Biochemist: An arginine stands beside an isoleucine on one strand of our target, a PSP1 C-terminal domain-containing protein from Thermotogota. The binder is a nanobody, numbered sequentially rather than by an antibody scheme.

Target: MELKARAVGVEIIPKGKIIYYSVPNGDEYERGDLVLVLGDFGLEVGKVLIPPREVVIDEVGYELKAVIRKLTDEDLEQYRKNVEDALKAFQICKQKIKEHGLPMKLLYAKYTFDRTRLIFFFSAEGRVDFRELVRDLAKIFKTRIELRQVGVRDEMKFFGGLGLCGLPTCCSTFLREFTSVTLKHAKKQQMMINPAKISGPCRRLLCCLTYEYDFYEKELEGIPDEGSTITYEGKRYKVVNVNVFLRTVTLFSEQEGEMIKLPFDYFRKGE

Starting nanobody: DVQLQASGGGSVQAGGSLRLSCVASQNLDDFVVLGWYRQVPGSQRERVALIYSRNTDYAGSVEGRFTISRDNAKNSIYLQMNNLKPEDSAVYYCRAESRNSYWGQGTQVTVSS

Computed backbone of the complex, before any changes:
């Protein structure tokens, strides 16, 4: 029997990943409620996006911490002041980055709820020496300063953009976690391998390649992979093409120099 | 690494009192949330009391009877348990949380009718 817990899905960073937190039985939570939780940087305010549901503890993939409480009216006042001051801190940090000539792009700033830390999120194409920046910021803000580098797909969440399909990118609208996308995903979906056609505005492989992966995996079940060798009518052939739309497998015999096309039905006899 | 040593458990008659102590191997200000949990055999650990920032929170079943406190000079957290009931019998664990969670080894509390 798998252990389960009652939990809510919480967004701490705007458009960031949803993190589950446990809640007591009988407590009511609604989408949009603000809650105090223990996050990566300390006491943090999160927004409930998934109302209470059962989760399997082992499937969560991290320690399931508890919601501390819903924000009170006093908490809301503190939170609003923290957000307002973080916006001011963002502008100050942005100017200091320019003054220091640092090759980094500031994306977001936040205080922990109790203001024990001020965190700046940034992107950069390499390692950046920001020791002097931190020293300056610490003098200005009189609190522990933390700079956190984020990846290019996380950068897109803050700036937005259009996907190759002409719609706003998934990472700027609804996709909150990234699945590793590989050339295997592209090959399974019969896409021509062209970096400009399978890479998004963040210069990584398109996340949307994962949406149709299950269809291609199902349609290709029992079909030999491109590059494999099979025996047909007593002869060895190399699979040089699999076309999921025409439902054909193209075979080539190096020894005889011939090409043969077989329908998917040949490989799925008795399915 | 962080170590928590719990003590102060024992047997007591219903209506009695006990004071649990938990000594941390480092300054309590290194943690964000401190607390006491309890567990009866066959059940999950349940939250009893928390202390964080300037707030304390208690489970409804112990409110008014239990008091959580801390002493930074001794790196210790305490649970004063008054008016004990047989249903309070459990193993009590202290917990200290920051980015990671740390648990004490537990101390048994047994309340006789």
């Amino acid at each position: 029997m798998e252990l389960k817990a009652r939990a809510v899905g919480v967004e701490i960073i705007p458009k960031g990943k949803i993190i589950y937190y446990s809640v007591p039985n009988g407590d009511e939570y609604e989408r949009g409620d603000l809650v105090l939780v223990l996050g990566d940087f300390g006491l943090e305010v999160g927004k409930v996006l998934i109302p209470p549901r059962e989760v399997v503890i082992d499937e969560v993939g991290y320690e399931l911490k508890a919601v501390i409480r819903k924000l009170t009216d006093e908490d809301l006042e503190q939170y609003r002041k923290n957000v307002e001051d973080a916006l001011k801190a963002f502008q100050i940090c942005k100017q200091k980055i320019k003054e220091h000539g640092l090759p980094m792009k500031l994306l977001y700033a936040k205080y922990t709820f109790d203001r024990t830390r001020l965190i700046f999120f940034f992107s950069a194409e390499g390692r950046v020496d920001f020791r002097e920046l931190v020293r300056d910021l610490a003098k200005i803000f009189k609190t522990r300063i933390e700079l956190r580098q984020v990846g290019v797909r996380d950068e897109m969440k803050f700036f937005g953009g259009l996907g190759l399909c002409g719609l706003p990118t998934c990472c700027s609208t609804f996709l909150r976690e990234f699945t590793s996308v590989t050339l295997k995903h592209a090959k399974k979906q019969q896409m021509m391998i062209n970096p400009a056609k399978i890479s998004g505005p963040c210069r990584r492989l398109l996340c949307c390649l994962t949406y149709e992966y299950d269809f291609y995996e199902k349609e290709l079940e029992g079909i030999p992979d491109e590059g494999s060798t099979i025996t047909y009518e007593g002869k060895r052939y190399k699979v040089v093409n699999v076309n999921v739309f025409l439902r054909t497998v193209t075979l080539f015999s190096e020894q005889e120099g011939e090409m043969i096309k077989l329908p998917f039905d040949y490989f799925r006899k008795g399915e | 690494d962080v170590q928590l040593q719990a003590s102060g458990g024992g047997s007591v008659q219903a209506g009695g009192s006990l004071r649990l102590s938990c000594v941390a191997s480092q300054n309590l200000d290194d943690f964000v949330v401190l607390g006491w949990y309890r567990q009866v055999p066959g059940s999950q650990r349940e939250r009893v009391a928390l202390i964080y920032s300037r707030n304390t929170d208690y489970a409804g079943s112990v409110e008014g009877r239990f008091t959580i406190s801390r002493d930074n000079a001794k790196n210790s957290i305490y649970l004063q348990m008054n008016n004990l009931k047989p249903e309070d019998s459990a193993v009590y664990y202290c917990r200290a949380e920051s980015r990671n969670s740390y648990w004490g080894q537990g101390t048994q509390v047994t309340v006789s009718s």

Structural biologist: Every structure and binding verdict here is computed from a model, not measured. Each variant is compared with the incumbent, the best design so far.

Biochemist: The starting design has no reliable placement, so its CDR2 residue R54 has no known partner. Would R54→K be predicted to hold the target more firmly?

Structural biologist: Yes, more firmly, and it becomes the incumbent. The lysine makes no lasting contact with the target, so contacts do not explain the gain.

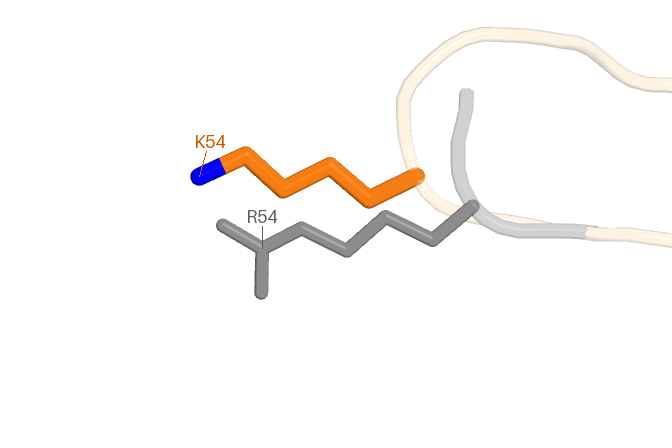
R54→K, with no target residue close enough to draw; close-ups show the old side chain gray, the new one orange and target residues blue. Each close-up shows one of several predicted models, with close polar atoms joined by dashes; some don't hold up in repeat predictions, and the text doesn't count them.

Biochemist: Its neighbour N55 just grazes target R69. How does N55→G alter predicted recognition?

Structural biologist: It worsens sharply, and the nanobody can no longer be placed reliably. Glycine may leave CDR2 too flexible.

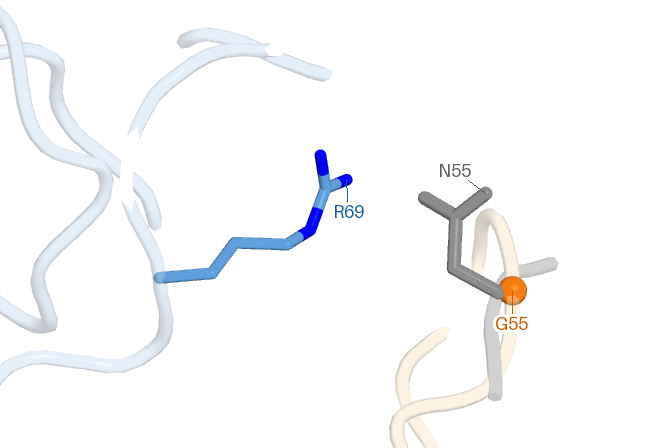
N55→G laid onto the earlier pose, with target R69.

Biochemist: Y52, also in CDR2, lies against target L36, L43 and I68 and hydrogen-bonds to R69. Rank Y52→F against the incumbent.

Structural biologist: The incumbent is predicted to bind more strongly. Phenylalanine touches the same residues but cannot make that hydrogen bond. Binder T56 gains a backbone bond to R69, while binder R47 loses its bond to target V67's backbone. Position 52 probably needs a polar partner for the arginine.

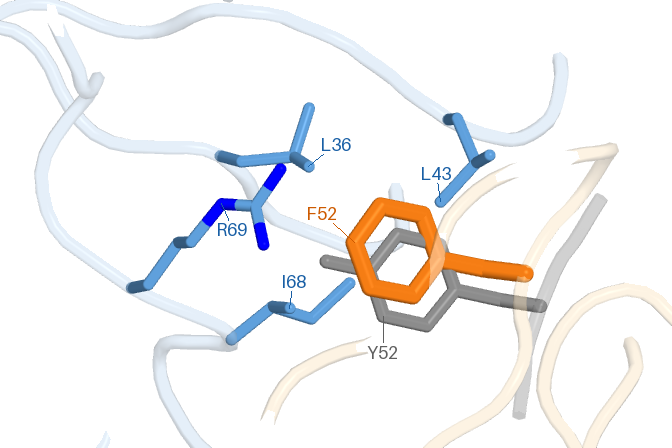
Y52→F with target L36, L43, I68 and R69.

Biochemist: V32 in CDR1 rests on target L38, G42 and L43. Does V32→K lose predicted affinity?

Structural biologist: Yes, it does. Lysine keeps L38, forms a salt bridge with target D114 and hydrogen-bonds to T116, but leaves G42 and L43. Binder D57 also loses its salt bridge to target R69. The new polar contacts apparently do not repay what is disturbed.

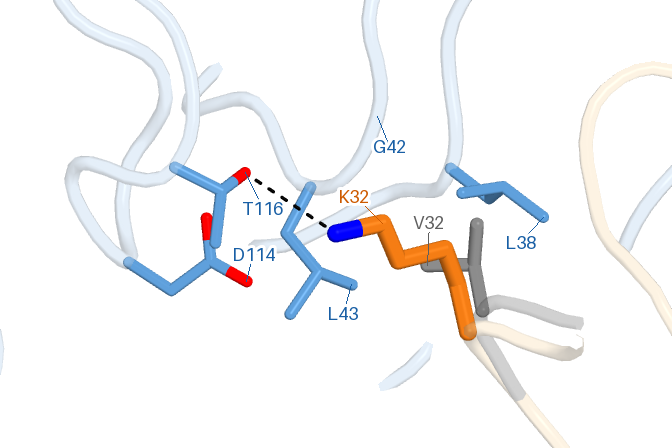
V32→K with target L38, G42, L43, D114 and T116.

Biochemist: Take that salt bridge between CDR2's D57 and target R69. With D57→S, would the modelled grip be firmer?

Structural biologist: Yes, firmer, and the substitution is carried forward. Serine hydrogen-bonds to the backbone of target I68 and nestles against I68 and R69. Binder V33 and Y37 also gain contact with target L38 and A66, respectively. A small hydroxyl side chain may let the surfaces fit more closely.

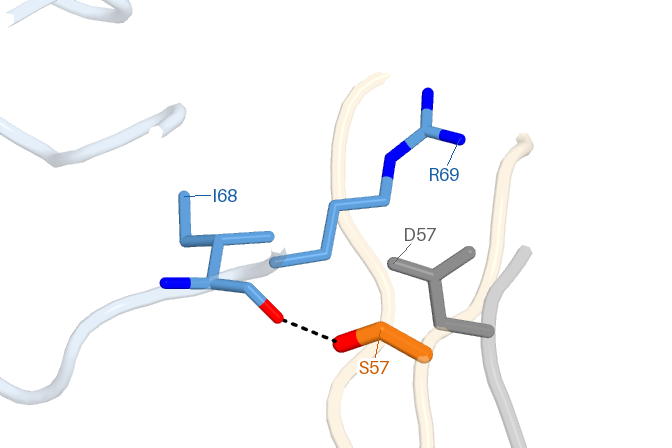
D57→S with target I68 and R69.

Biochemist: R95 in CDR3 forms a salt bridge with target E63 and hydrogen-bonds to the backbone of L64. What does R95→Q do to computed recognition?

Structural biologist: It becomes far worse. Glutamine holds no steady contact, and binder W103 loses its hydrogen bond to E63. Binder E97 pairs with target K65 but also approaches E63's like charge. Arginine's reach and positive charge probably anchor this loop.

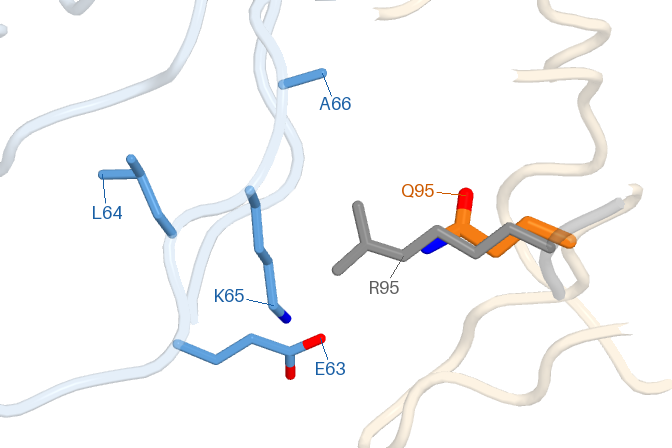
R95→Q with target E63, L64, K65 and A66.

Biochemist: Binder Y52 still touches target L36, L43 and I68 and hydrogen-bonds to R69. Which is predicted to bind more strongly, Y52→E or the incumbent?

Structural biologist: The variant appears stronger and takes over. Glutamate stays against L36 and L43 and forms a salt bridge with R69. It gives up I68, which binder V33 now touches, and CDR3 loses hydrogen bonds to target E63 and L64. Together with the phenylalanine result, this suggests that pairing with R69 matters more than an aromatic ring.

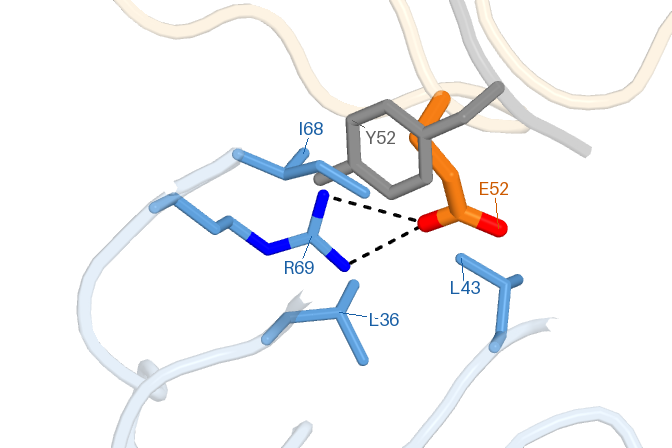
Y52→E with target L36, L43, I68 and R69.

Biochemist: L50 in CDR2 leans on target I68. Does L50→I cost predicted affinity?

Structural biologist: Yes, affinity drops. Isoleucine still touches I68, so the contacts offer no explanation. Branching nearer the backbone may fit less well.

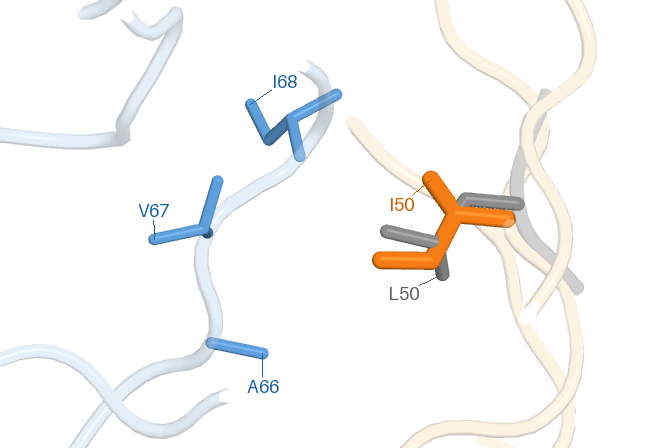
L50→I with target A66, V67 and I68.

Biochemist: E97 in CDR3 sits against target L38. Would E97→M be expected to hold on more tightly?

Structural biologist: No, far less tightly, and no dependable binding arrangement emerges. Methionine looks a natural partner for leucine, so the glutamate may contribute something beyond that contact.

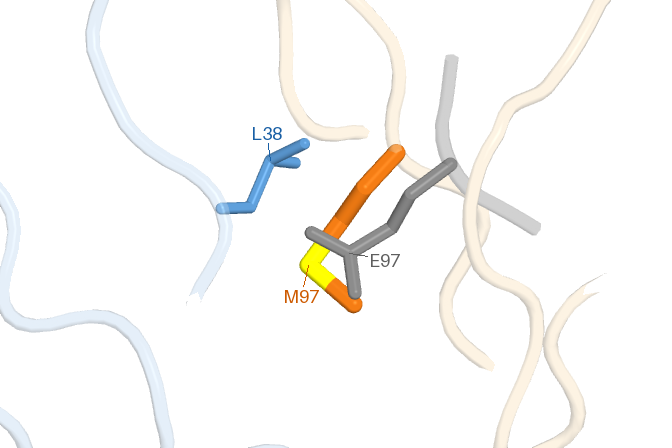
E97→M with target L38.

Biochemist: A59 in CDR2 touches target P24. How does modelled recognition respond to A59→V?

Structural biologist: It worsens greatly. Valine keeps P24, but the binder's framework suffers: Q44 leaves target I57, E46 loses its hydrogen bond to target N25's backbone, and R47 leaves target A66. The extra bulk plausibly pushes this face out of position.

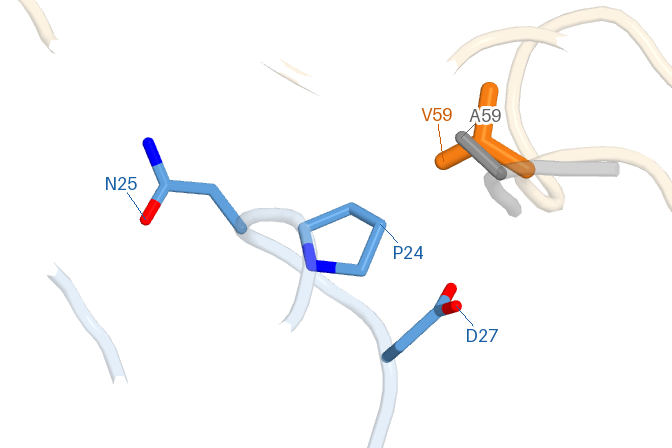
A59→V with target P24, N25 and D27.

Biochemist: Back to binder E97, against target L38. Where does E97→F rank?

Structural biologist: The incumbent is predicted to bind far more strongly, and the variant cannot be placed with confidence. As with methionine, removing the charge or adding hydrophobic bulk could be responsible.

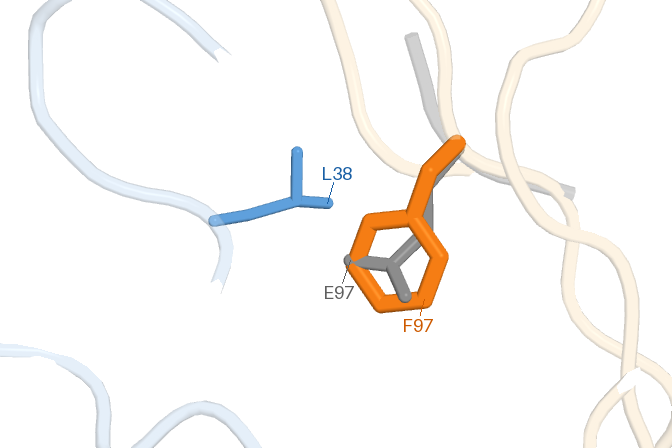
E97→F laid onto the earlier pose, with target L38.

Biochemist: D30 in CDR1 has no stable target contact. Does D30→N lose computed affinity?

Structural biologist: No, it is about the same, and the incumbent stays. Asparagine finds no partner either, so this charge seems to matter little.

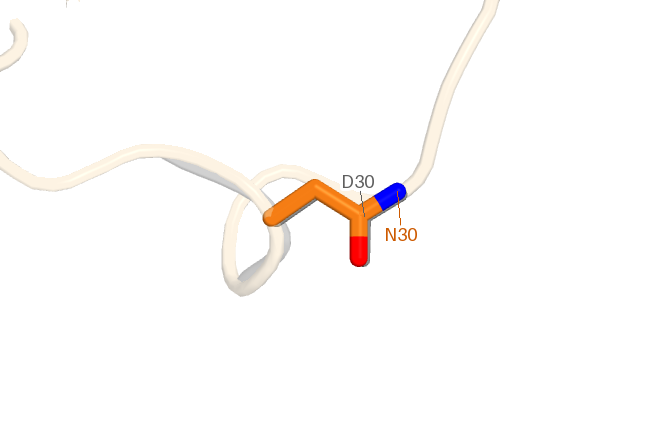
D30→N, with no target residue close enough to draw.

Biochemist: Binder N55 now rests properly against target R69. In this background, would N55→G give a firmer predicted hold?

Structural biologist: No, a weaker one. Glycine only brushes R69. Binder S53 and K54 reach target D114, but binder V33 loses target I68 and binder E46 its bond to target N25. Glycine falls short in both backgrounds, suggesting that asparagine helps hold the loop's shape.

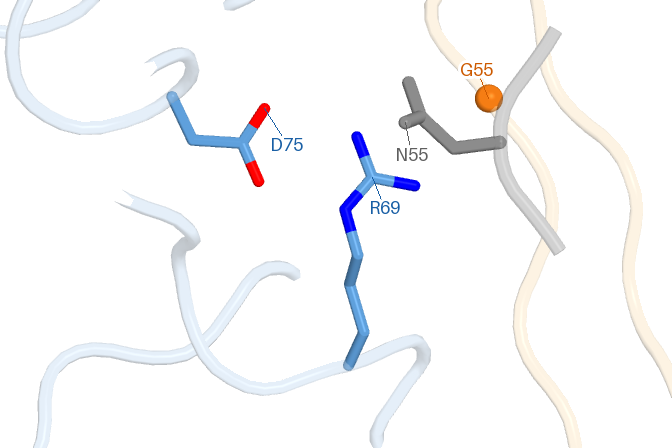
N55→G with target R69 and D75.

Biochemist: Y58 in CDR2 makes only glancing contact with target D27. How does Y58→R change predicted recognition?

Structural biologist: It deteriorates badly, leaving no trustworthy placement. So faint a contact does not explain that; the tyrosine may support the nanobody's own structure.

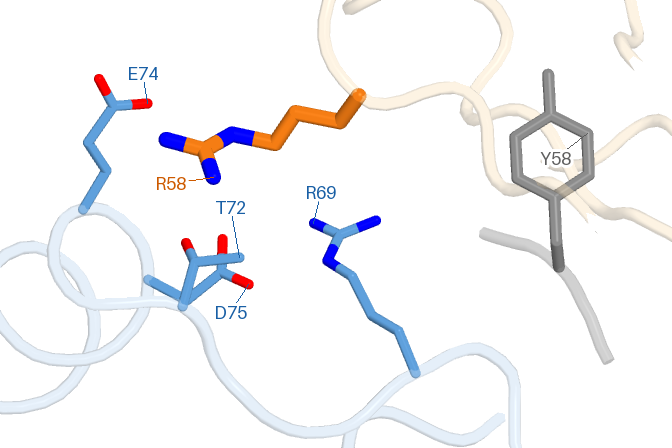
Y58→R laid onto the earlier pose, with target R69, T72, E74 and D75.

Biochemist: The incumbent's E97 still meets target L38. How does E97→Y compare?

Structural biologist: The incumbent is far stronger in the prediction, and the variant's placement is uncertain. Adding a hydroxyl to the ring does not help. Every replacement tried here is both uncharged and bulkier, so we cannot separate those causes.

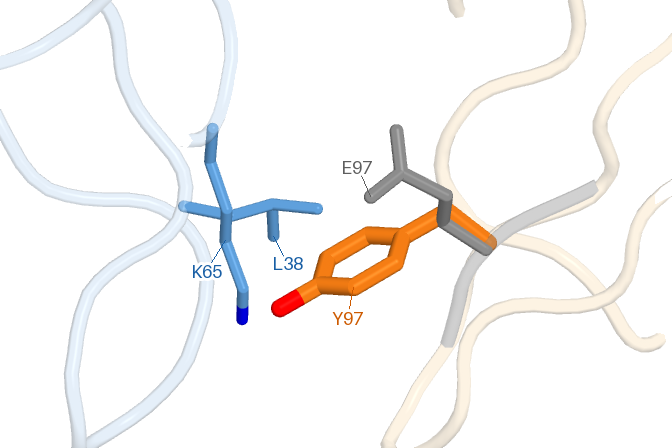
E97→Y laid onto the earlier pose, with target L38 and K65.

Biochemist: Which design is best overall?

Structural biologist: The one carrying Y52→E/R54→K/D57→S. It is predicted to bind far better than the start, with a confidently modelled interface.

Final nanobody: DVQLQASGGGSVQAGGSLRLSCVASQNLDDFVVLGWYRQVPGSQRERVALIESKNTSYAGSVEGRFTISRDNAKNSIYLQMNNLKPEDSAVYYCRAESRNSYWGQGTQVTVSS

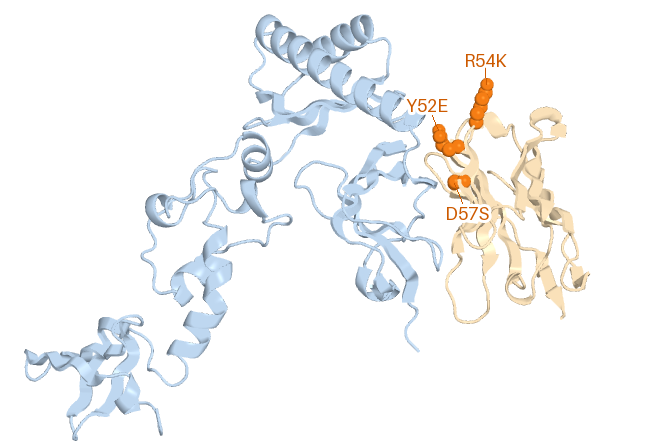
The final complex, target pale blue and binder pale orange, with side chains that differ from the start as orange spheres.

Biochemist: So what does this target want from a binder?

Structural biologist: Around target I68 and R69, the predictions favor glutamate at binder position 52 for the salt bridge, serine at 57 to reach the backbone, and asparagine at 55. Binder V32, V33 and L50 cover the hydrophobic patch of target L38, L43 and I68. In CDR3, they favor arginine at 95, paired with target E63, and glutamate at 97.

The framework contributes too. Binder R47 forms a salt bridge with target D27 and bonds to the backbone of V67 and I68, while binder E46 and a small A59 meet the loop around target P24. Lysine at binder 54 and tyrosine at 58 are favored for reasons the contacts leave unclear.

In the binder, the predictions argue against lysine at 32, isoleucine at 50, phenylalanine at 52, glycine at 55, arginine at 58, valine at 59, glutamine at 95 and bulky uncharged side chains at 97.